# Fitting a minibinder to a HigA-family antidote protein

This site posed a problem of mixed chemistry: a binder had to cover exposed leucine, isoleucine and methionine side chains while accommodating the polar and charged groups among them. The largely helical surface belonged to a HigA-family addiction module antidote protein from Yersiniaceae.

Target sequence: MSVQHPGEVIQAAVEASGLTLRQVGEKVGISHATLSRLINKKAQLTAEAAVKLGGFCNETPLALLSIQNRYDLAQIMGDDAQI

Starting 94-residue minibinder: MEEEKEDDERAERARALEEYLRRRRGDLDQQLDLLEKEIDSDSSDIDDAGEFLAVLYEFFKRAAKAGPDQLSPELQALIRRFLRLVRKVRRKKS

Folding the sequences together gives this model.
Amino acid sequence: MSVQHPGEVIQAAVEASGLTLRQVGEKVGISHATLSRLINKKAQLTAEAAVKLGGFCNETPLALLSIQNRYDLAQIMGDDAQI
Amino acid sequence: MEEEKEDDERAERARALEEYLRRRRGDLDQQLDLLEKEIDSDSSDIDDAGEFLAVLYEFFKRAAKAGPDQLSPELQALIRRFLRLVRKVRRKKS
Repeated sequence: MSVQHPGEVIQAAVEASGLTLRQVGEKVGISHATLSRLINKKAQLTAEAAVKLGGFCNETPLALLSIQNRYDLAQIMGDDAQI
Repeated sequence: MEEEKEDDERAERARALEEYLRRRRGDLDQQLDLLEKEIDSDSSDIDDAGEFLAVLYEFFKRAAKAGPDQLSPELQALIRRFLRLVRKVRRKKS
């Protein structure tokens, strides 16, 4: 029904960790600014970022990328992809 | 009657998908690198590959509606790589 963005998964993991975005960024090797943009749905998740975030989010990189790719498909097709 | 209008809308969406895939091709190649790495390892994470493949299949199927030969050479190569990896996954799993 609703199309998830990987930023929602990342945000949930950050909240569960109790860490700040800066602390998470230092832990996974991604800048605070990039994490903020992902959480706010302002950036696409790349393969490189998915590798860095998978363990932290308790997801495989391919699972995170499937979420991003499905989100992108829905944006291009509009509601046609969701019926 | 309304069939021509629907065909025009499908063509426009196919062009939008082709443009998206062209823009993102470099990253999509890296995503296929990850898939190939998972296939070649003894990882049990191959089940996530199914969902990943299904989503990419929808992109490529819709973009290639006019024929795969009408897509850019780079995108054609990406699709051929994708199909090889689909066969590899199917061969490795049952």

All structures and outcomes described here were predicted by computation, not measured. Each variant was made from, and compared with, the best design so far, called the baseline. Residues belong to the binder unless labelled as the target's.

## 1. Glu9Arg/Glu58Ala

What Glu9Arg/Glu58Ala did to predicted binding was strengthen it. Position 9, in helix 1, had no stable target contact before or after. In helix 2, Glu58 had grazed target Leu73; alanine also brushed target Gln82 and Ile83, and Arg62 gained a hydrogen bond to the target's Gln82 backbone. Removing the glutamate may have let the target's tail approach, although neither mutation was tested alone. This variant became the baseline.

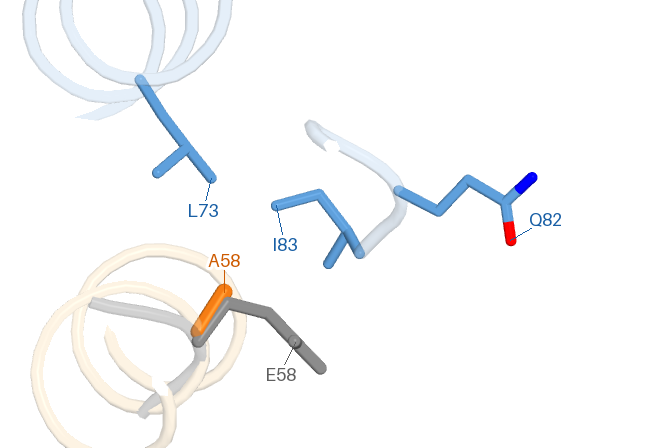
Glu58Ala, with the old side chain in gray, the new one in orange, and target Leu73, Gln82 and Ile83 in blue. Dashes in these pictures mark polar contacts in a single prediction; the text follows the consensus of the predictions, so the two can differ.

## 2. Tyr20Asp/Arg23Tyr/Phe59Tyr

For modelled binding, Tyr20Asp/Arg23Tyr/Phe59Tyr was detrimental. Tyr20, in helix 1, had packed against target Asp72 and hydrogen-bonded to it; aspartate put a like charge there, a plausible source of the penalty. Position 23 lost a glancing contact with target Gln44, and position 59 lost its packing against target Asn69.

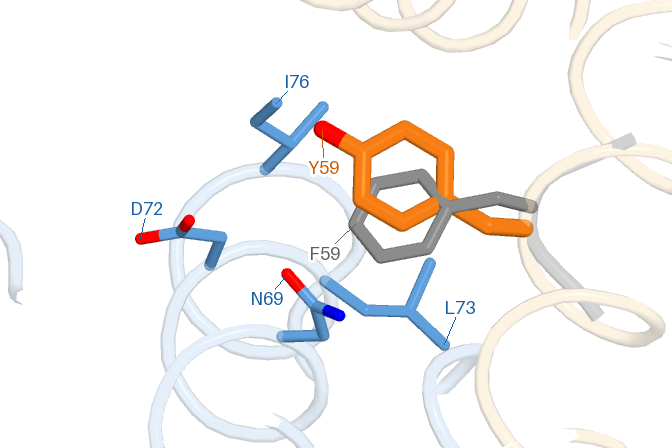
Phe59Tyr with target Asn69, Asp72, Leu73 and Ile76.

## 3. Arg24Glu/Phe52Leu

With Arg24Glu/Phe52Leu, the predicted interaction was essentially undisturbed. Position 24 gave up a salt bridge to target Asp72 and hydrogen bonds to target Asn69 and the target's Leu45 backbone. Leu52 kept the phenylalanine's contacts and added target Leu65, while Tyr20 gained a hydrogen bond to target Gln44. Gains may have offset losses, and the baseline stood.

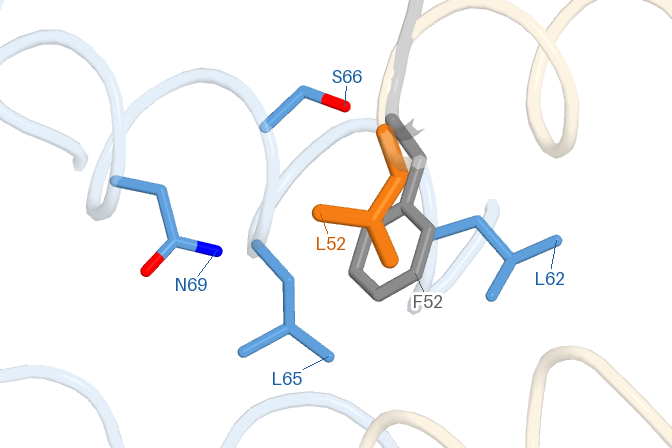
Phe52Leu with target Leu62, Leu65, Ser66 and Asn69.

## 4. Arg13Tyr/Phe59Ile/Lys61Arg

Following Arg13Tyr/Phe59Ile/Lys61Arg, computed binding was enhanced. In helix 1, Tyr13 kept the arginine's contacts with target Met77, added packing against target Ile76 and Asp80, and hydrogen-bonded to that aspartate. Arg9 took over Arg13's salt bridge to target Asp80, suggesting that the binder covered more surface without sacrificing a charge pair.

Ile59 retained target Leu73, now also reached by Leu17, but lost target Asn69 and Asp72. Arg61 only skimmed target Gln82. The three mutations, whose separate contributions were unknown, entered the baseline together.

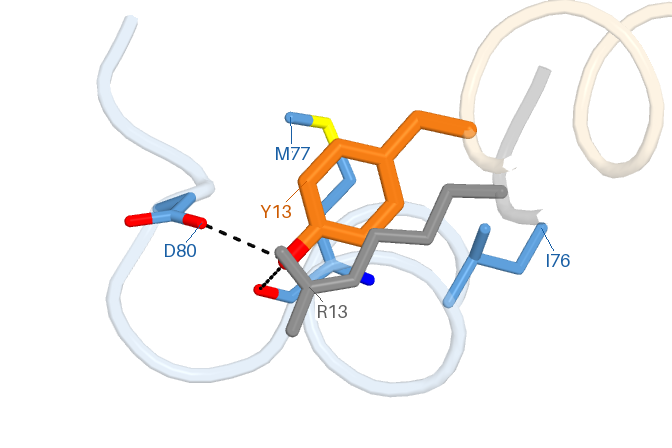
Arg13Tyr with target Ile76, Met77 and Asp80.

## 5. Ala16Gly/Arg62Gln

The predicted effect of Ala16Gly/Arg62Gln was to weaken binding. Gly16 lost the alanine's light contact with target Ile76. Gln62 reached that residue but lost the hydrogen bond to the target's Gln82 backbone. The Arg9 salt bridge and Tyr13's hold on target Met77 also disappeared, perhaps because glycine loosened helix 1.

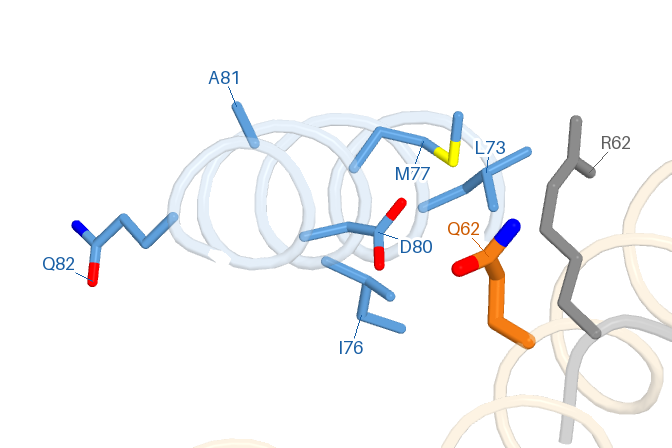
Arg62Gln with target Ile76, Met77 and Gln82.

## 6. Ala49Ile/Ala54Asp

For predicted binding, Ala49Ile/Ala54Asp was neutral. Both helix 2 positions stayed peripheral, with residue 49 grazing target Leu62 and residue 54 grazing target Ile83. Neither added bulk nor added charge found a new partner.

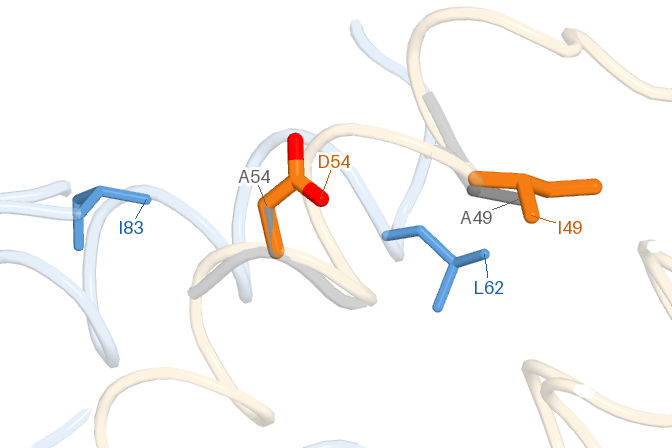
Ala49Ile/Ala54Asp with target Leu62 and Ile83.

## 7. Asp45Asn/Ala54Asp/Arg62Gln

Under Asp45Asn/Ala54Asp/Arg62Gln, the modelled interaction held about steady. Loop residue 45 still rested against target Thr60, and residue 54 remained marginal. Gln62 lost the bond to target Gln82 but kept its packing against target Met77, suggesting that the bond was dispensable.

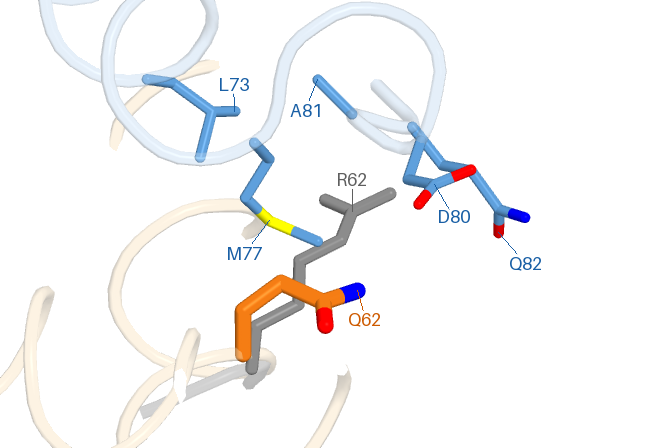
Arg62Gln with target Leu73, Met77 and Gln82.

## 8. Ala14Ser/Arg62Gln/Leu75Val

Following Ala14Ser/Arg62Gln/Leu75Val, expected binding was essentially unaltered. Position 14 in helix 1 and position 75 in helix 3 had no persistent target contact in either form. Gln62 again kept only target Met77. Val55 gained packing against target Ile83, while Asp48 lost packing against target Thr60.

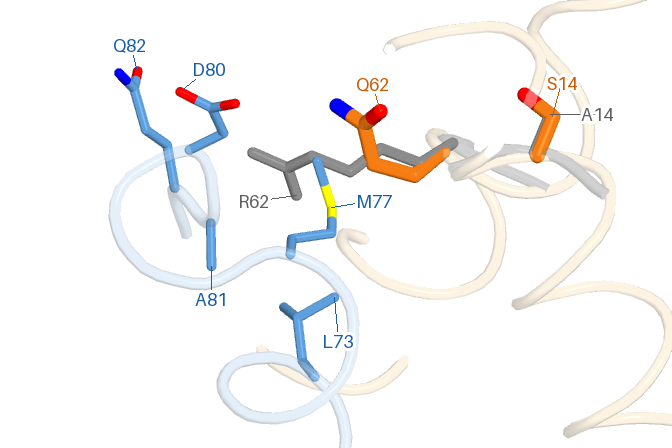
Arg62Gln and Ala14Ser with target Met77, Asp80 and Gln82.

## 9. Asp45Asn/Arg62Gln

What Asp45Asn/Arg62Gln did to computed binding was leave it much as it was. Asn45 lost contact with target Thr60, and Gln62 again lacked the bond to target Gln82. Repeated tolerance of Arg62Gln pointed to Ala16Gly as the likelier liability in variant 5.

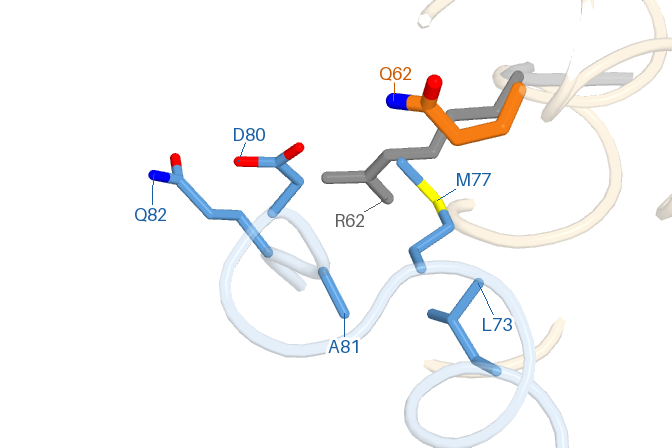
Arg62Gln with target Met77, Ala81 and Gln82.

## 10. Tyr13Met/Tyr20Ile

For binding to the target, Tyr13Met/Tyr20Ile was predicted to be harmful. Both replacements kept hydrophobic contacts, but position 13 lost hydrogen bonds to target Met77 and Asp80, and position 20 lost its bond to target Asp72. Glu6 also came near the like-charged target Asp80. Nonpolar packing alone apparently could not replace the two tyrosines.

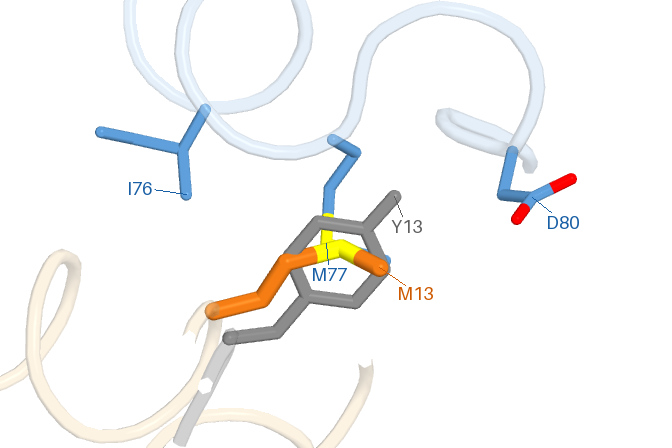
Tyr13Met with target Ile76, Met77 and Asp80.

## 11. Gln31Trp/Val55Gln

Due to Gln31Trp/Val55Gln, the predicted interaction was severely undermined. In helix 1, Trp31 traded a hydrogen bond to target Asn69 for one to target Ser66 and added packing against target Leu62. In helix 2, Gln55 left the valine's partners, target Asn69 and Arg70, for target Leu73. The binder shifted, parting Leu17 from target Leu73 and Ile76 and breaking Tyr20's bond to target Asp72. The interface center probably could not accommodate one or both larger side chains.

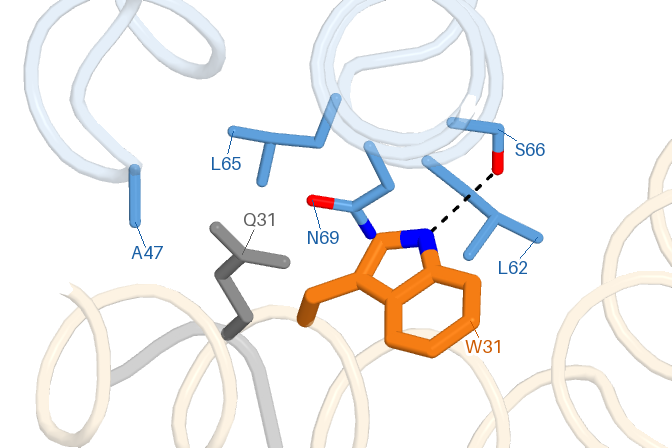
Gln31Trp with target Leu62, Leu65, Ser66 and Asn69.

## 12. Ala49Ile/Val55Ile

After Ala49Ile/Val55Ile, modelled binding was about the same. Ile49 remained marginal, while Ile55 kept the valine's contacts and added target Ser66 and Ile83. A slightly larger branched side chain seemed to fit, without evident benefit.

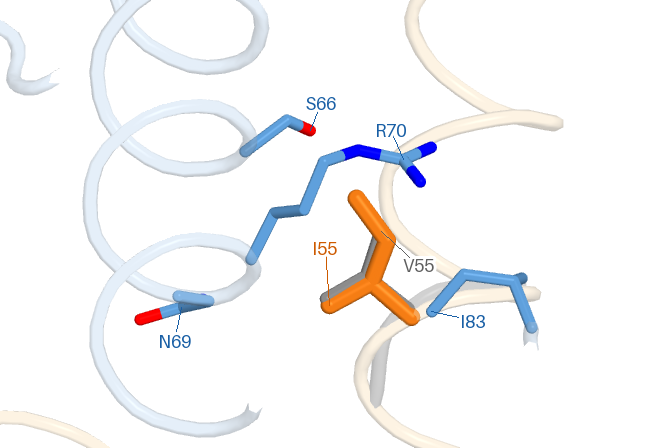
Val55Ile with target Ser66, Asn69, Arg70 and Ile83.

## 13. Glu51Lys/Phe52Asn

What Glu51Lys/Phe52Asn did to predicted binding was weaken it greatly. Charge reversal in helix 2 removed Glu51's salt bridge to target Arg70, leaving lysine just brushing target Ser66. Asn52 lost target Leu65 and set a polar amide against target Leu62. Either change could have been costly, and they were not separated.

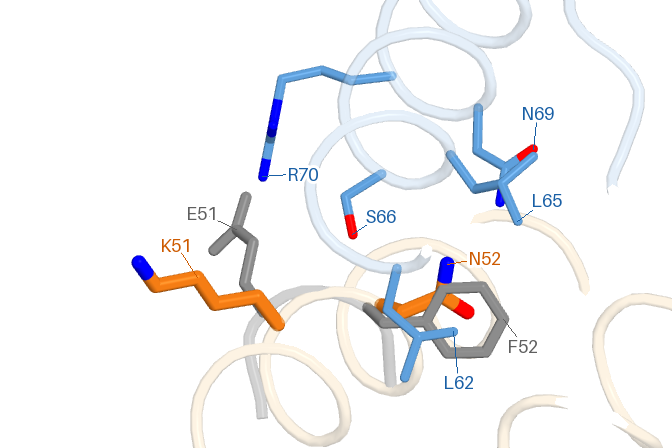
Glu51Lys/Phe52Asn with target Leu62, Leu65, Ser66 and Arg70.

## 14. Lys5Glu/Gln30Ala

For computed binding, Lys5Glu/Gln30Ala was neutral. Position 5 had no lasting target contact with either charge, and position 30 only grazed target Ala47 before and after. Both helix 1 sites appeared to contribute little.

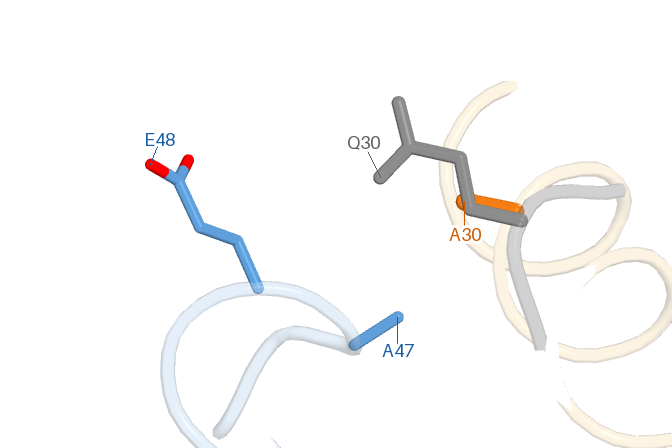
Gln30Ala with target Ala47 and Glu48.

## 15. Ala16Arg/Leu28Tyr

With Ala16Arg/Leu28Tyr, the predicted interaction was largely undisturbed. Two faint helix 1 contacts became firmer: Arg16 packed against target Ile76, and Tyr28 packed against and hydrogen-bonded to target Asn69. The contacts did not explain why no improvement followed.

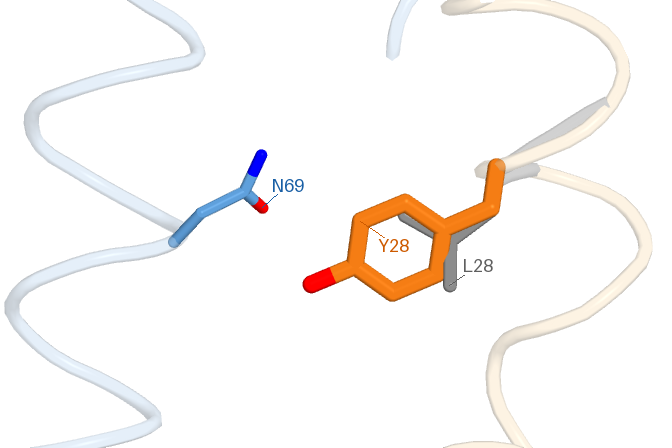
Leu28Tyr with target Asn69.

## 16. Ala54Pro/Arg62Ala

Following Ala54Pro/Arg62Ala, expected binding was little altered. Pro54 still skimmed target Ile83 and was tolerated despite proline's tendency to disrupt helices. Ala62 kept target Met77 without the bond to target Gln82, again suggesting that arginine was unnecessary there.

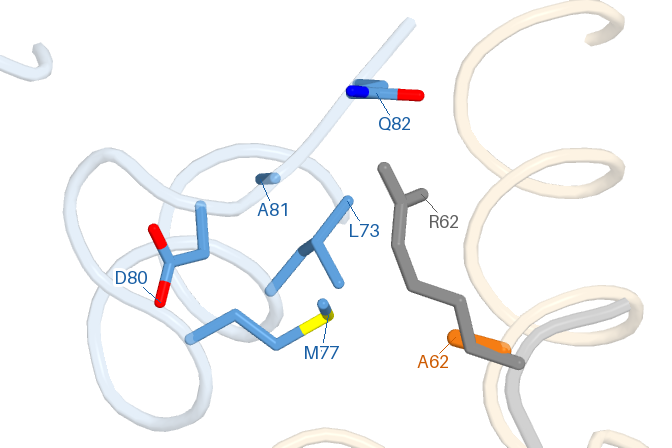
Arg62Ala with target Leu73, Met77 and Gln82.

## The resulting design

Variant 4 was the best overall, carrying Glu9Arg/Arg13Tyr/Glu58Ala/Phe59Ile/Lys61Arg. It was predicted to bind better than the starting design, through a confidently modelled interface.

Final sequence: MEEEKEDDRRAEYARALEEYLRRRRGDLDQQLDLLEKEIDSDSSDIDDAGEFLAVLYAIFRRAAKAGPDQLSPELQALIRRFLRLVRKVRRKKS

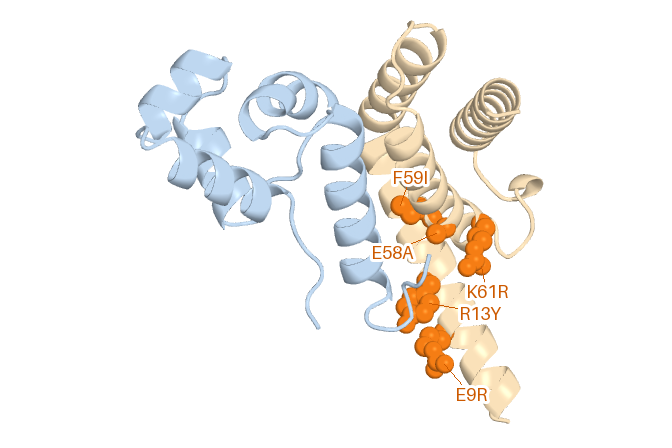
The final complex, with the target in pale blue, the binder in pale orange, and side chains differing from the start as orange spheres.

## What the target wanted

Along helix 1, the predictions favored tyrosines at 13 and 20, combining packing around target Ile76 with hydrogen bonds to target Asp80 and Asp72, respectively. Arg9 paired with target Asp80, Gln31 bonded to target Asn69, and leucines 17, 34 and 35 covered nonpolar surface.

Along helix 2, they favored an acid at 51 facing target Arg70, phenylalanine or leucine at 52 against target Leu62 and Leu65, and valine or isoleucine at 55. Ala58 and Ile59 accompanied improvements, though only alongside other mutations. Position 62 tolerated shorter side chains, and extra contacts did not reliably help.

The largest predicted losses came from combining a bulky residue at 31 with a longer polar one at 55, or a positive charge at 51 with a polar residue at 52. The predictions also argued against combinations that put an acid beside target Asp72, placed glycine at 16, or exchanged both tyrosines for nonpolar side chains.